# Changing a nanobody's interface with a Paraburkholderia response regulator

The target was a response regulator from Paraburkholderia, possibly a single domain of it.

Target sequence: METRILIADNDEKSLDGLNTLLTDLGYVVTVARTLDEALDLAARGAPHVAIVALSLAQDEPAAIVRQLRAAGGERAPLLIALAGWGESRHRDEALAAGFDVHLVRPVGLDQLMFILSMTGQ

Starting nanobody, numbered sequentially rather than by an antibody scheme: DVQLVESGGGLVQAGGSLRLSCAASGFTSSINIMYWGRQAPGKGREWVSGISISDGLIAYASSVKGRFTISRDNAKNTLYLQMNNLKPEDTALYYCAKLLGRNPRSIYWGQGTQVTVSS

The two are predicted to dock like this:
Amino acid sequence: METRILIADNDEKSLDGLNTLLTDLGYVVTVARTLDEALDLAARGAPHVAIVALSLAQDEPAAIVRQLRAAGGERAPLLIALAGWGESRHRDEALAAGFDVHLVRPVGLDQLMFILSMTGQ
Amino acid sequence: DVQLVESGGGLVQAGGSLRLSCAASGFTSSINIMYWGRQAPGKGREWVSGISISDGLIAYASSVKGRFTISRDNAKNTLYLQMNNLKPEDTALYYCAKLLGRNPRSIYWGQGTQVTVSS
């Protein structure tokens, strides 16, 4: 079974870079540019990993975490908060809201290996 | 030859604590990402915690957040899992694991150490 990854980000360069890298590694990638798209795609696709830009998670990160976890079918998705360099002050809030990992753009290959190996594949 | 040797398991009452150790040897990869996983009887293996030493990343499964702490002693090449406030549902064979390369499916698993939590 192929590992399914949802990327929700409104930064086009970040989105394209992650999409290309993960697709080249053989993952099934679905992309969203808004939170509503991300929630709809998660409900339909039951991703194993969801990478969500903090700009999309705004004032309700705990509710978003709950909704994304519910979309994961029999296994809870690994939830990744993705921040810009200047947004790192939100790290503690994101982790408290229930994100599993907090990453800062740009995301390197070793950080992706850490995330992807946790999917149990 | 590569090895991961877990120790520190045992029988403990609910609410108690254990510290697991994992001694690593023989690995030559520059990627230094390690994990603890567990497998309860009749269930699949699940991730418990992971650490990426070069990146400073640490993650925990939601079922163990606030109770378990992963750490590493680089000088001894040893991974630890401090387990506090143990519950009967934590009963499992606990495995140490290390990523072998740039393929996230290339994971080396140790033989495991048994943790049994009595009510």

All structures and outcomes described here were computed predictions, not measurements.

## The CDR1 and CDR2 loops

When Gly50Ser and Ser54Gly were introduced into the binder's CDR2, the predicted verdict was impaired binding. Gly50 had only grazed target Phe114, and Ser54 had made no consistent contact. The variant could not be placed reliably on the target, so crowding at position 50 and a floppier loop at 54 were only possible explanations.

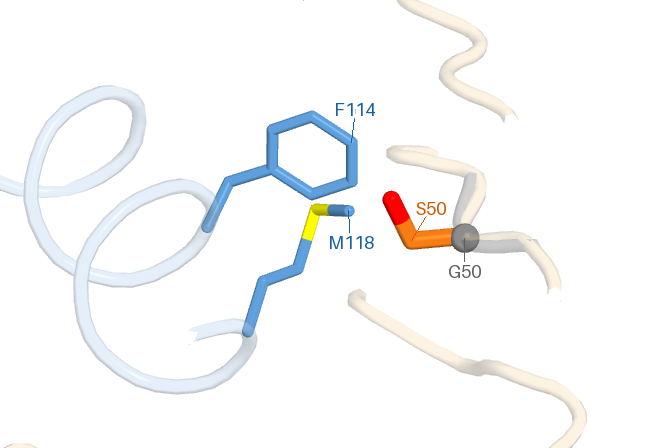
Gly50Ser overlaid on the parent's pose near target Phe114 and Met118, with the old residue gray, the new one orange and target residues blue. In every panel, a dashed line is a polar contact in that particular model; only those that persist from model to model count as bonds in the text.

For Ile33Pro in CDR1 with Leu57Phe in CDR2, predicted binding was lower than for the parent, the best design so far. Both original side chains had rested against target Phe114, and Leu57 also met target Leu103 and Gln111. No dependable pose emerged, and either change could have disturbed this largely hydrophobic cluster.

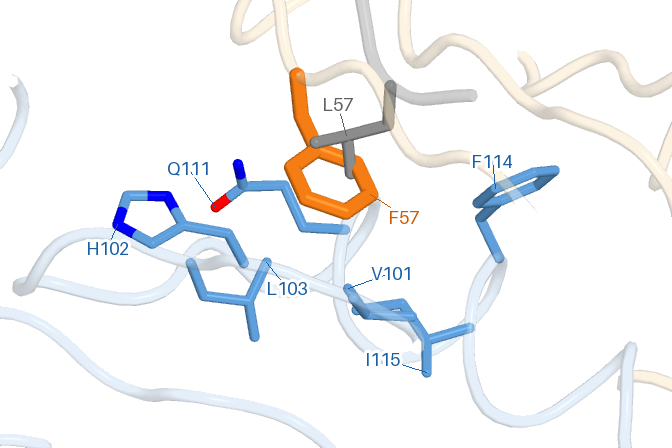
Leu57Phe among target residues including Leu103, Gln111 and Phe114.

As for Ile33Asp with Gly56Asp in CDR2, the nanobody ended up binding worse in the prediction. Gly56 had lacked a regular partner, whereas Ile33 had lain against target Phe114. A carboxylate is a poor neighbor for a nonpolar ring, but with paired changes and an uncertain pose, the cause stayed open.

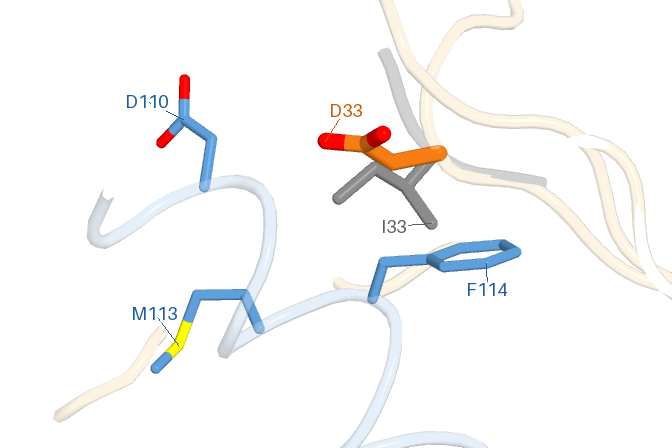
Ile33Asp overlaid on the parent's pose, with target Asp110, Met113 and Phe114.

## CDR3 along the target helix

When the binder underwent Arg102Trp, its complex was expected to form less readily. Arg102 had leaned on target Leu109 and formed a salt bridge with target Asp110. Tryptophan cannot supply that charge pairing, although the modelled complex was too uncertain to show what it did instead.

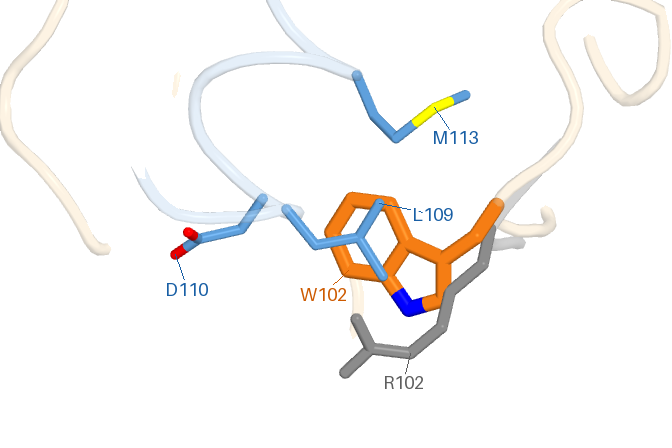
Arg102Trp beside target Leu109, Asp110 and Met113.

Ile107Leu left the binder's predicted hold on the target tighter than the parent's. This CDR3 residue only brushed target Ser117, both before and after, so the contacts did not explain the gain. The variant became the new parent.

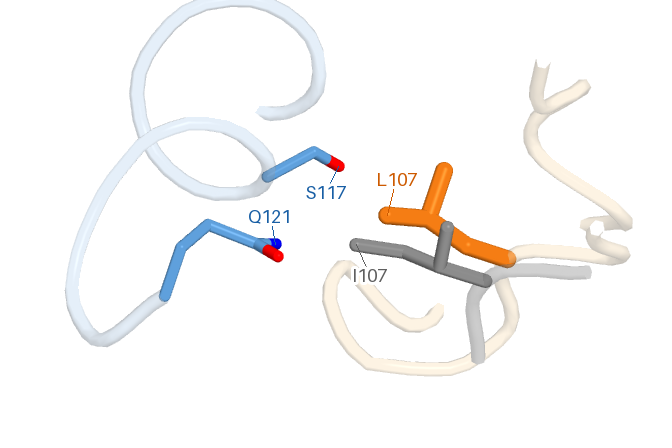
Ile107Leu with target Ser117 and Gln121.

## CDR2 and the neighboring loops

With Ser52Tyr and Ala59Trp introduced into CDR2, the computed verdict was improved binding. Ser52 had touched only target Phe114, while Tyr52 also reached target Asp110 and Gln111. Trp59 kept alanine's contacts with target Phe114 and Met118, extended to target Leu78, Asp100 and Val101, and hydrogen-bonded to that aspartate.

Elsewhere, binder Trp47 met target Gln121, and binder Asp55 gained a hydrogen bond to target Gln111. The larger side chains probably covered surface that the small ones could not reach, though their contributions could not be separated. Both were carried forward.

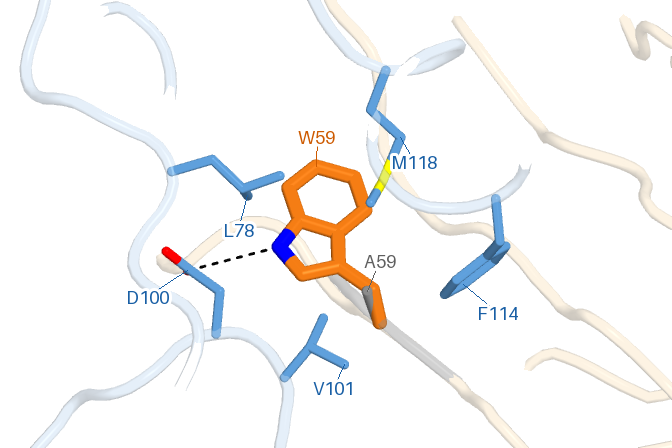
Ala59Trp with target Leu78, Asp100, Val101, Phe114 and Met118.

For Tyr52Ser combined with Arg102Trp, modelled binding was lower. Ser52 retained only the contact with target Phe114. Trp102 lay against target Leu109, Asp110 and Met113, but without arginine's salt bridge. Binder Asp55 and Trp59 lost their hydrogen bonds to the target, and Asp55 now sat near the like charge of target Asp110. These polar costs may have outweighed the tryptophan's packing.

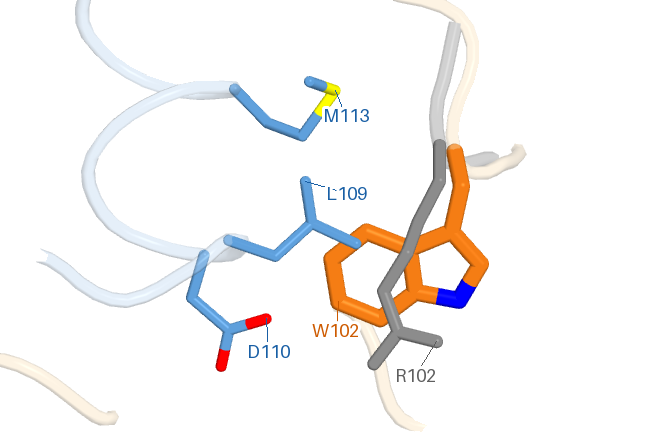
Arg102Trp near target Leu109, Asp110 and Met113.

As for Ile33Pro alone, the nanobody was predicted to bind far worse. Isoleucine had touched target Phe114, and no trustworthy pose was found without it. Proline has less reach, restricts the backbone and lacks an amide hydrogen, so it may have harmed both the packing and the shape of CDR1.

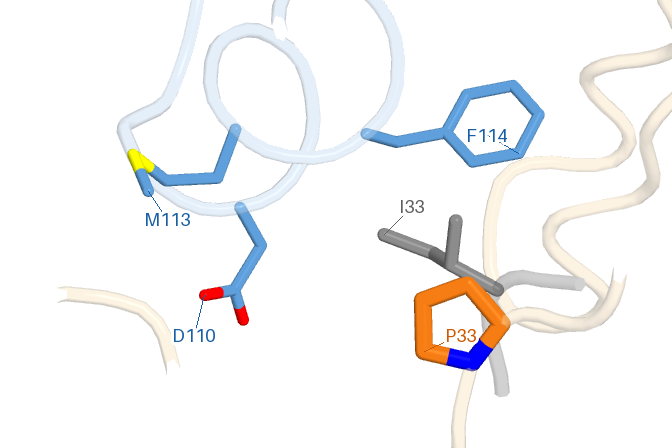
Ile33Pro with target Asp110, Met113 and Phe114.

After the binder underwent Ile53Lys in CDR2, its complex was expected to form much less readily. Neither side chain had a lasting target contact. However, binder Asp55 lost its packing and hydrogen bond with target Gln111, while binder Tyr52 gained a hydrogen bond to target Asp110. This suggested an indirect effect, with Ile53 perhaps helping to position the loop.

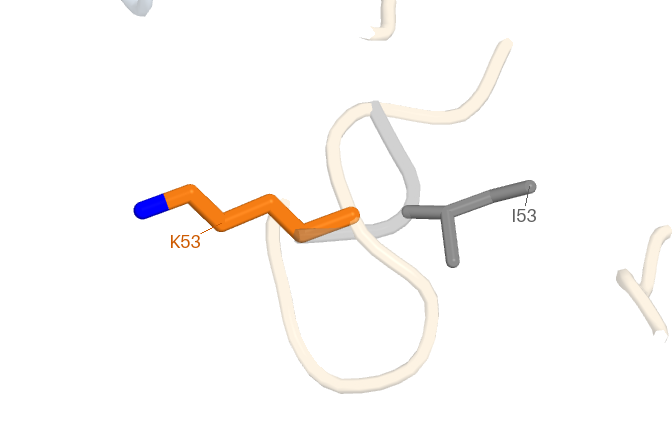
Ile53Lys, with no target residue near enough to be drawn.

## Contacts along the target helix

Tyr35Phe in CDR1 with Pro104Thr in CDR3 left the predicted hold far looser. Phe35 still lay against target Phe114, Ser117 and Met118, but lacked the hydroxyl for tyrosine's hydrogen bond to the Phe114 backbone. Pro104 had nestled against target Met113, Leu116 and Ser117, its backbone hydrogen-bonding to that serine, whereas Thr104 merely skimmed Met113.

Binder Trp59 also lost its hydrogen bond to target Asp100. A new one from binder Trp47 to the backbone of target Ser117 apparently did not compensate, and neither change could be blamed alone.

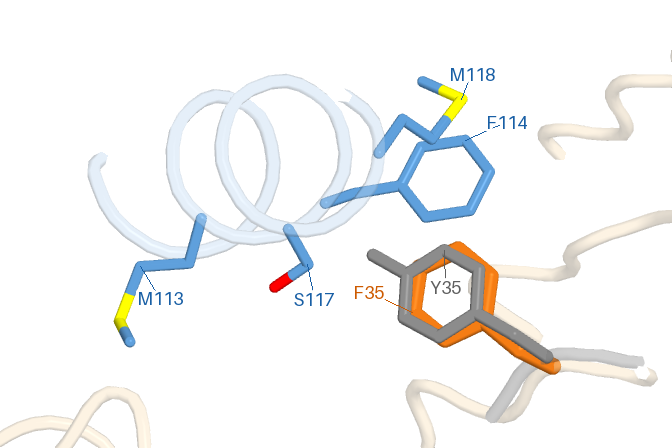
Tyr35Phe with target Met113, Phe114, Ser117 and Met118.

When Ile33Leu and Pro104Leu were introduced, the prediction was a large impairment. The original residues had together covered target Met113, Phe114, Leu116 and Ser117, and the variant had no reliable placement. Since both replacements were hydrophobic, shape or backbone rigidity probably mattered at one or both sites.

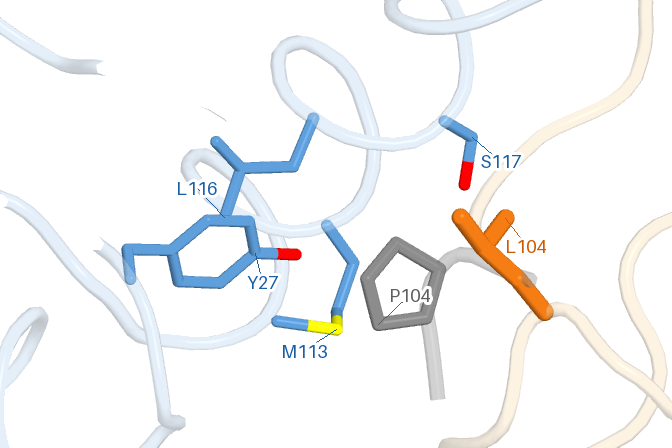
Pro104Leu overlaid on the parent's pose, with target Tyr27, Met113, Leu116 and Ser117.

For Arg102Trp alone, now in the parent carrying Tyr52 and Trp59, predicted binding was far lower. Tryptophan again touched target Leu109, Asp110 and Met113 at the expense of the salt bridge. Binder Tyr52 gained a hydrogen bond to target Asp110 but lost its packing with target Gln111, hinting that the two binder positions influenced each other.

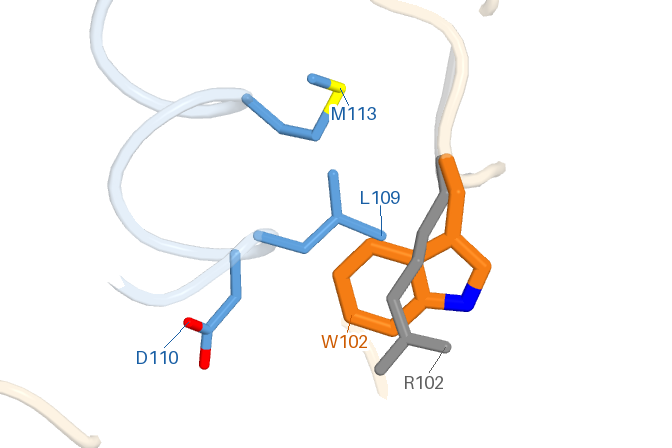
Arg102Trp with target Leu109, Asp110 and Met113.

As for Tyr52Leu together with Arg102Trp, the nanobody ended up with better predicted binding. Leu52 touched target Asp110, Gln111 and Phe114, just as tyrosine had, and Trp102 again replaced the salt bridge with packing. Binder Ile31 gained contact with target Met113 while binder Leu99 lost it. Binder Ser54 formed a hydrogen bond to target Asp110, and binder Asp55 no longer packed against target Gln111.

This variant differed from the preceding one only at position 52, so leucine made the difference when Trp102 was present. Perhaps its smaller side chain let the loops settle around target Asp110 while keeping contacts that serine could not make. Leu52 was never tried with Arg102, leaving the tryptophan's own contribution unknown. Both changes entered the parent.

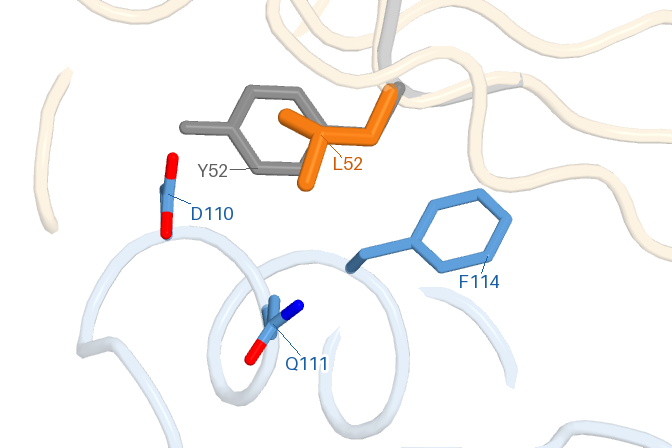
Tyr52Leu with target Asp110, Gln111 and Phe114.

## The surface around target Phe114 and Met118

When the binder underwent Leu52Ser and Trp59Ala, restoring both starting residues, its complex was predicted to form much less readily. Position 52 lost target Asp110 and Gln111, and position 59 lost target Leu78, Asp100 and Val101. Binder Asp55 gave up its hydrogen bond to target Gln111 and approached the negative charge of target Asp110. The smaller CDR2 footprint was a likely cause.

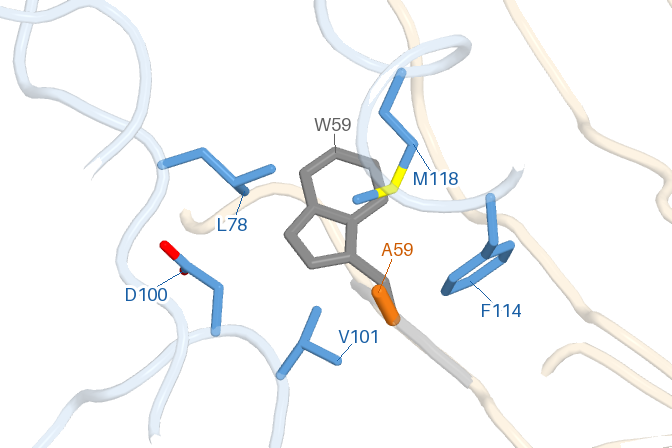
Trp59Ala with target Leu78, Asp100, Val101, Phe114 and Met118.

Gly50Met with Asp55Tyr left the modelled hold far looser than the parent's. Gly50 had been just within reach of target Phe114, and Asp55 had hydrogen-bonded to target Gln111. Methionine may have lacked room, or tyrosine may have broken that bond, but there was no credible pose to distinguish these ideas.

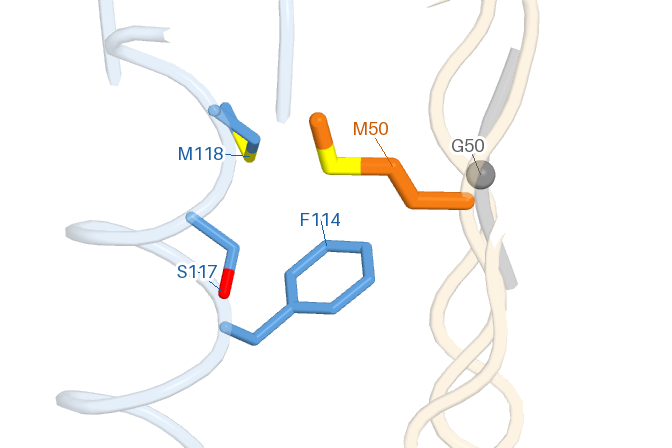
Gly50Met near target Phe114, Ser117 and Met118.

With Tyr35Thr in CDR1 and Asn103Ser in CDR3, the computed verdict was severely impaired binding. Thr35 reached only target Met118, losing tyrosine's contacts with target Phe114 and Ser117 and its hydrogen bond to the target backbone. Ser103 lost a glancing contact with target Met113, which also parted from binder Ile31 and Ile33. The missing ring seemed the likelier cause, although it was not tested separately.

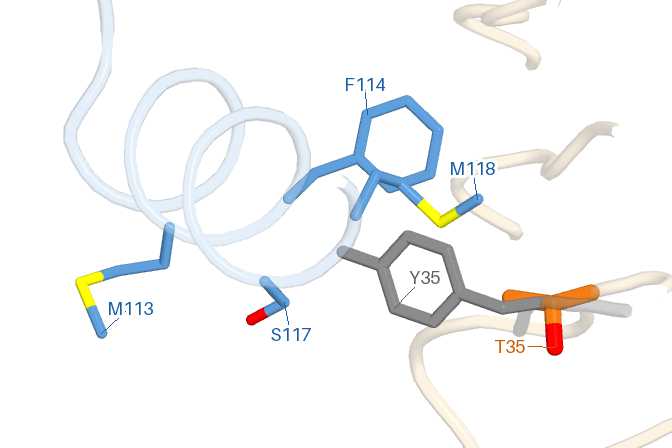
Tyr35Thr with target Met113, Phe114, Ser117 and Met118.

For Leu52Asn with Trp59Ala, expected binding was far lower. Asparagine is close to leucine in size but polar, and might have suited target Phe114 less well. Alanine was presumably too short to span from the target's helix to its Leu78 and Val101, as tryptophan had. The pose was too uncertain to confirm either idea.

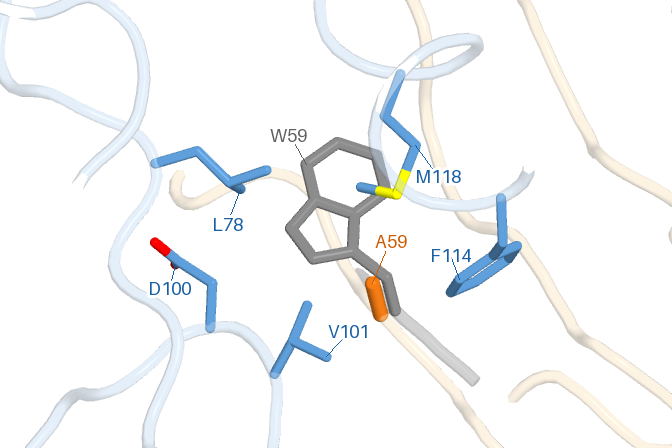
Trp59Ala near target Leu78, Asp100, Val101, Phe114 and Met118.

As for Ile33Phe, the nanobody ended up binding far worse in the model. In this parent, Ile33 had fitted against target Met113 and Phe114. The variant found no convincing placement, possibly because a rigid ring was too bulky for that space.

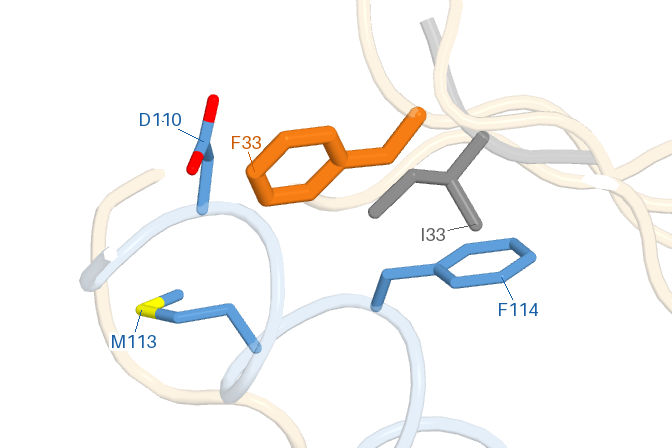
Ile33Phe with target Asp110, Met113 and Phe114.

## The whole interface

The best design carried Ser52Leu, Ala59Trp, Arg102Trp and Ile107Leu. It was predicted to bind far better than the starting nanobody, with moderate confidence in its modelled interface.

Final sequence: DVQLVESGGGLVQAGGSLRLSCAASGFTSSINIMYWGRQAPGKGREWVSGILISDGLIWYASSVKGRFTISRDNAKNTLYLQMNNLKPEDTALYYCAKLLGWNPRSLYWGQGTQVTVSS

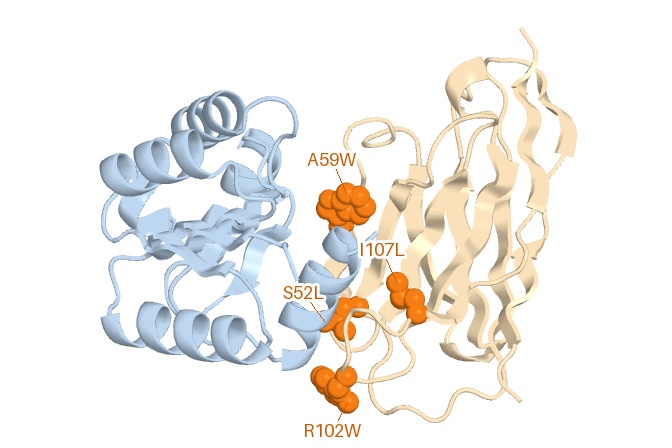
The final complex, with the target pale blue, the binder pale orange and side chains that differ from the start as orange spheres.

The predictions favored close-fitting, mostly hydrophobic side chains around the target's helical Met113, Phe114 and Met118. Binder Ile33, Tyr35, Leu52, Leu57 and Trp59 surrounded target Phe114, while binder Pro104 and framework Trp47 met neighboring parts of the helix. The preferred designs had a large aromatic at position 59 reaching the target's strands, and a tyrosine at 35 offering both a ring and a hydroxyl. Small polar residues at binder positions 54 and 55 added hydrogen bonds to target Asp110 and Gln111.

Binder positions 52 and 102 were best chosen together. Arginine, with its salt bridge, was favored at 102 alongside serine or tyrosine at 52, and tryptophan was part of a gain only alongside leucine. Binder Leu107 and Ile53 were preferred despite little direct contact.

The predictions argued against proline or phenylalanine at binder position 33, lysine at 53, and shrinking 52 and 59 together. They also favored keeping binder Tyr35, Gly50 and Pro104, although that evidence came only from paired changes.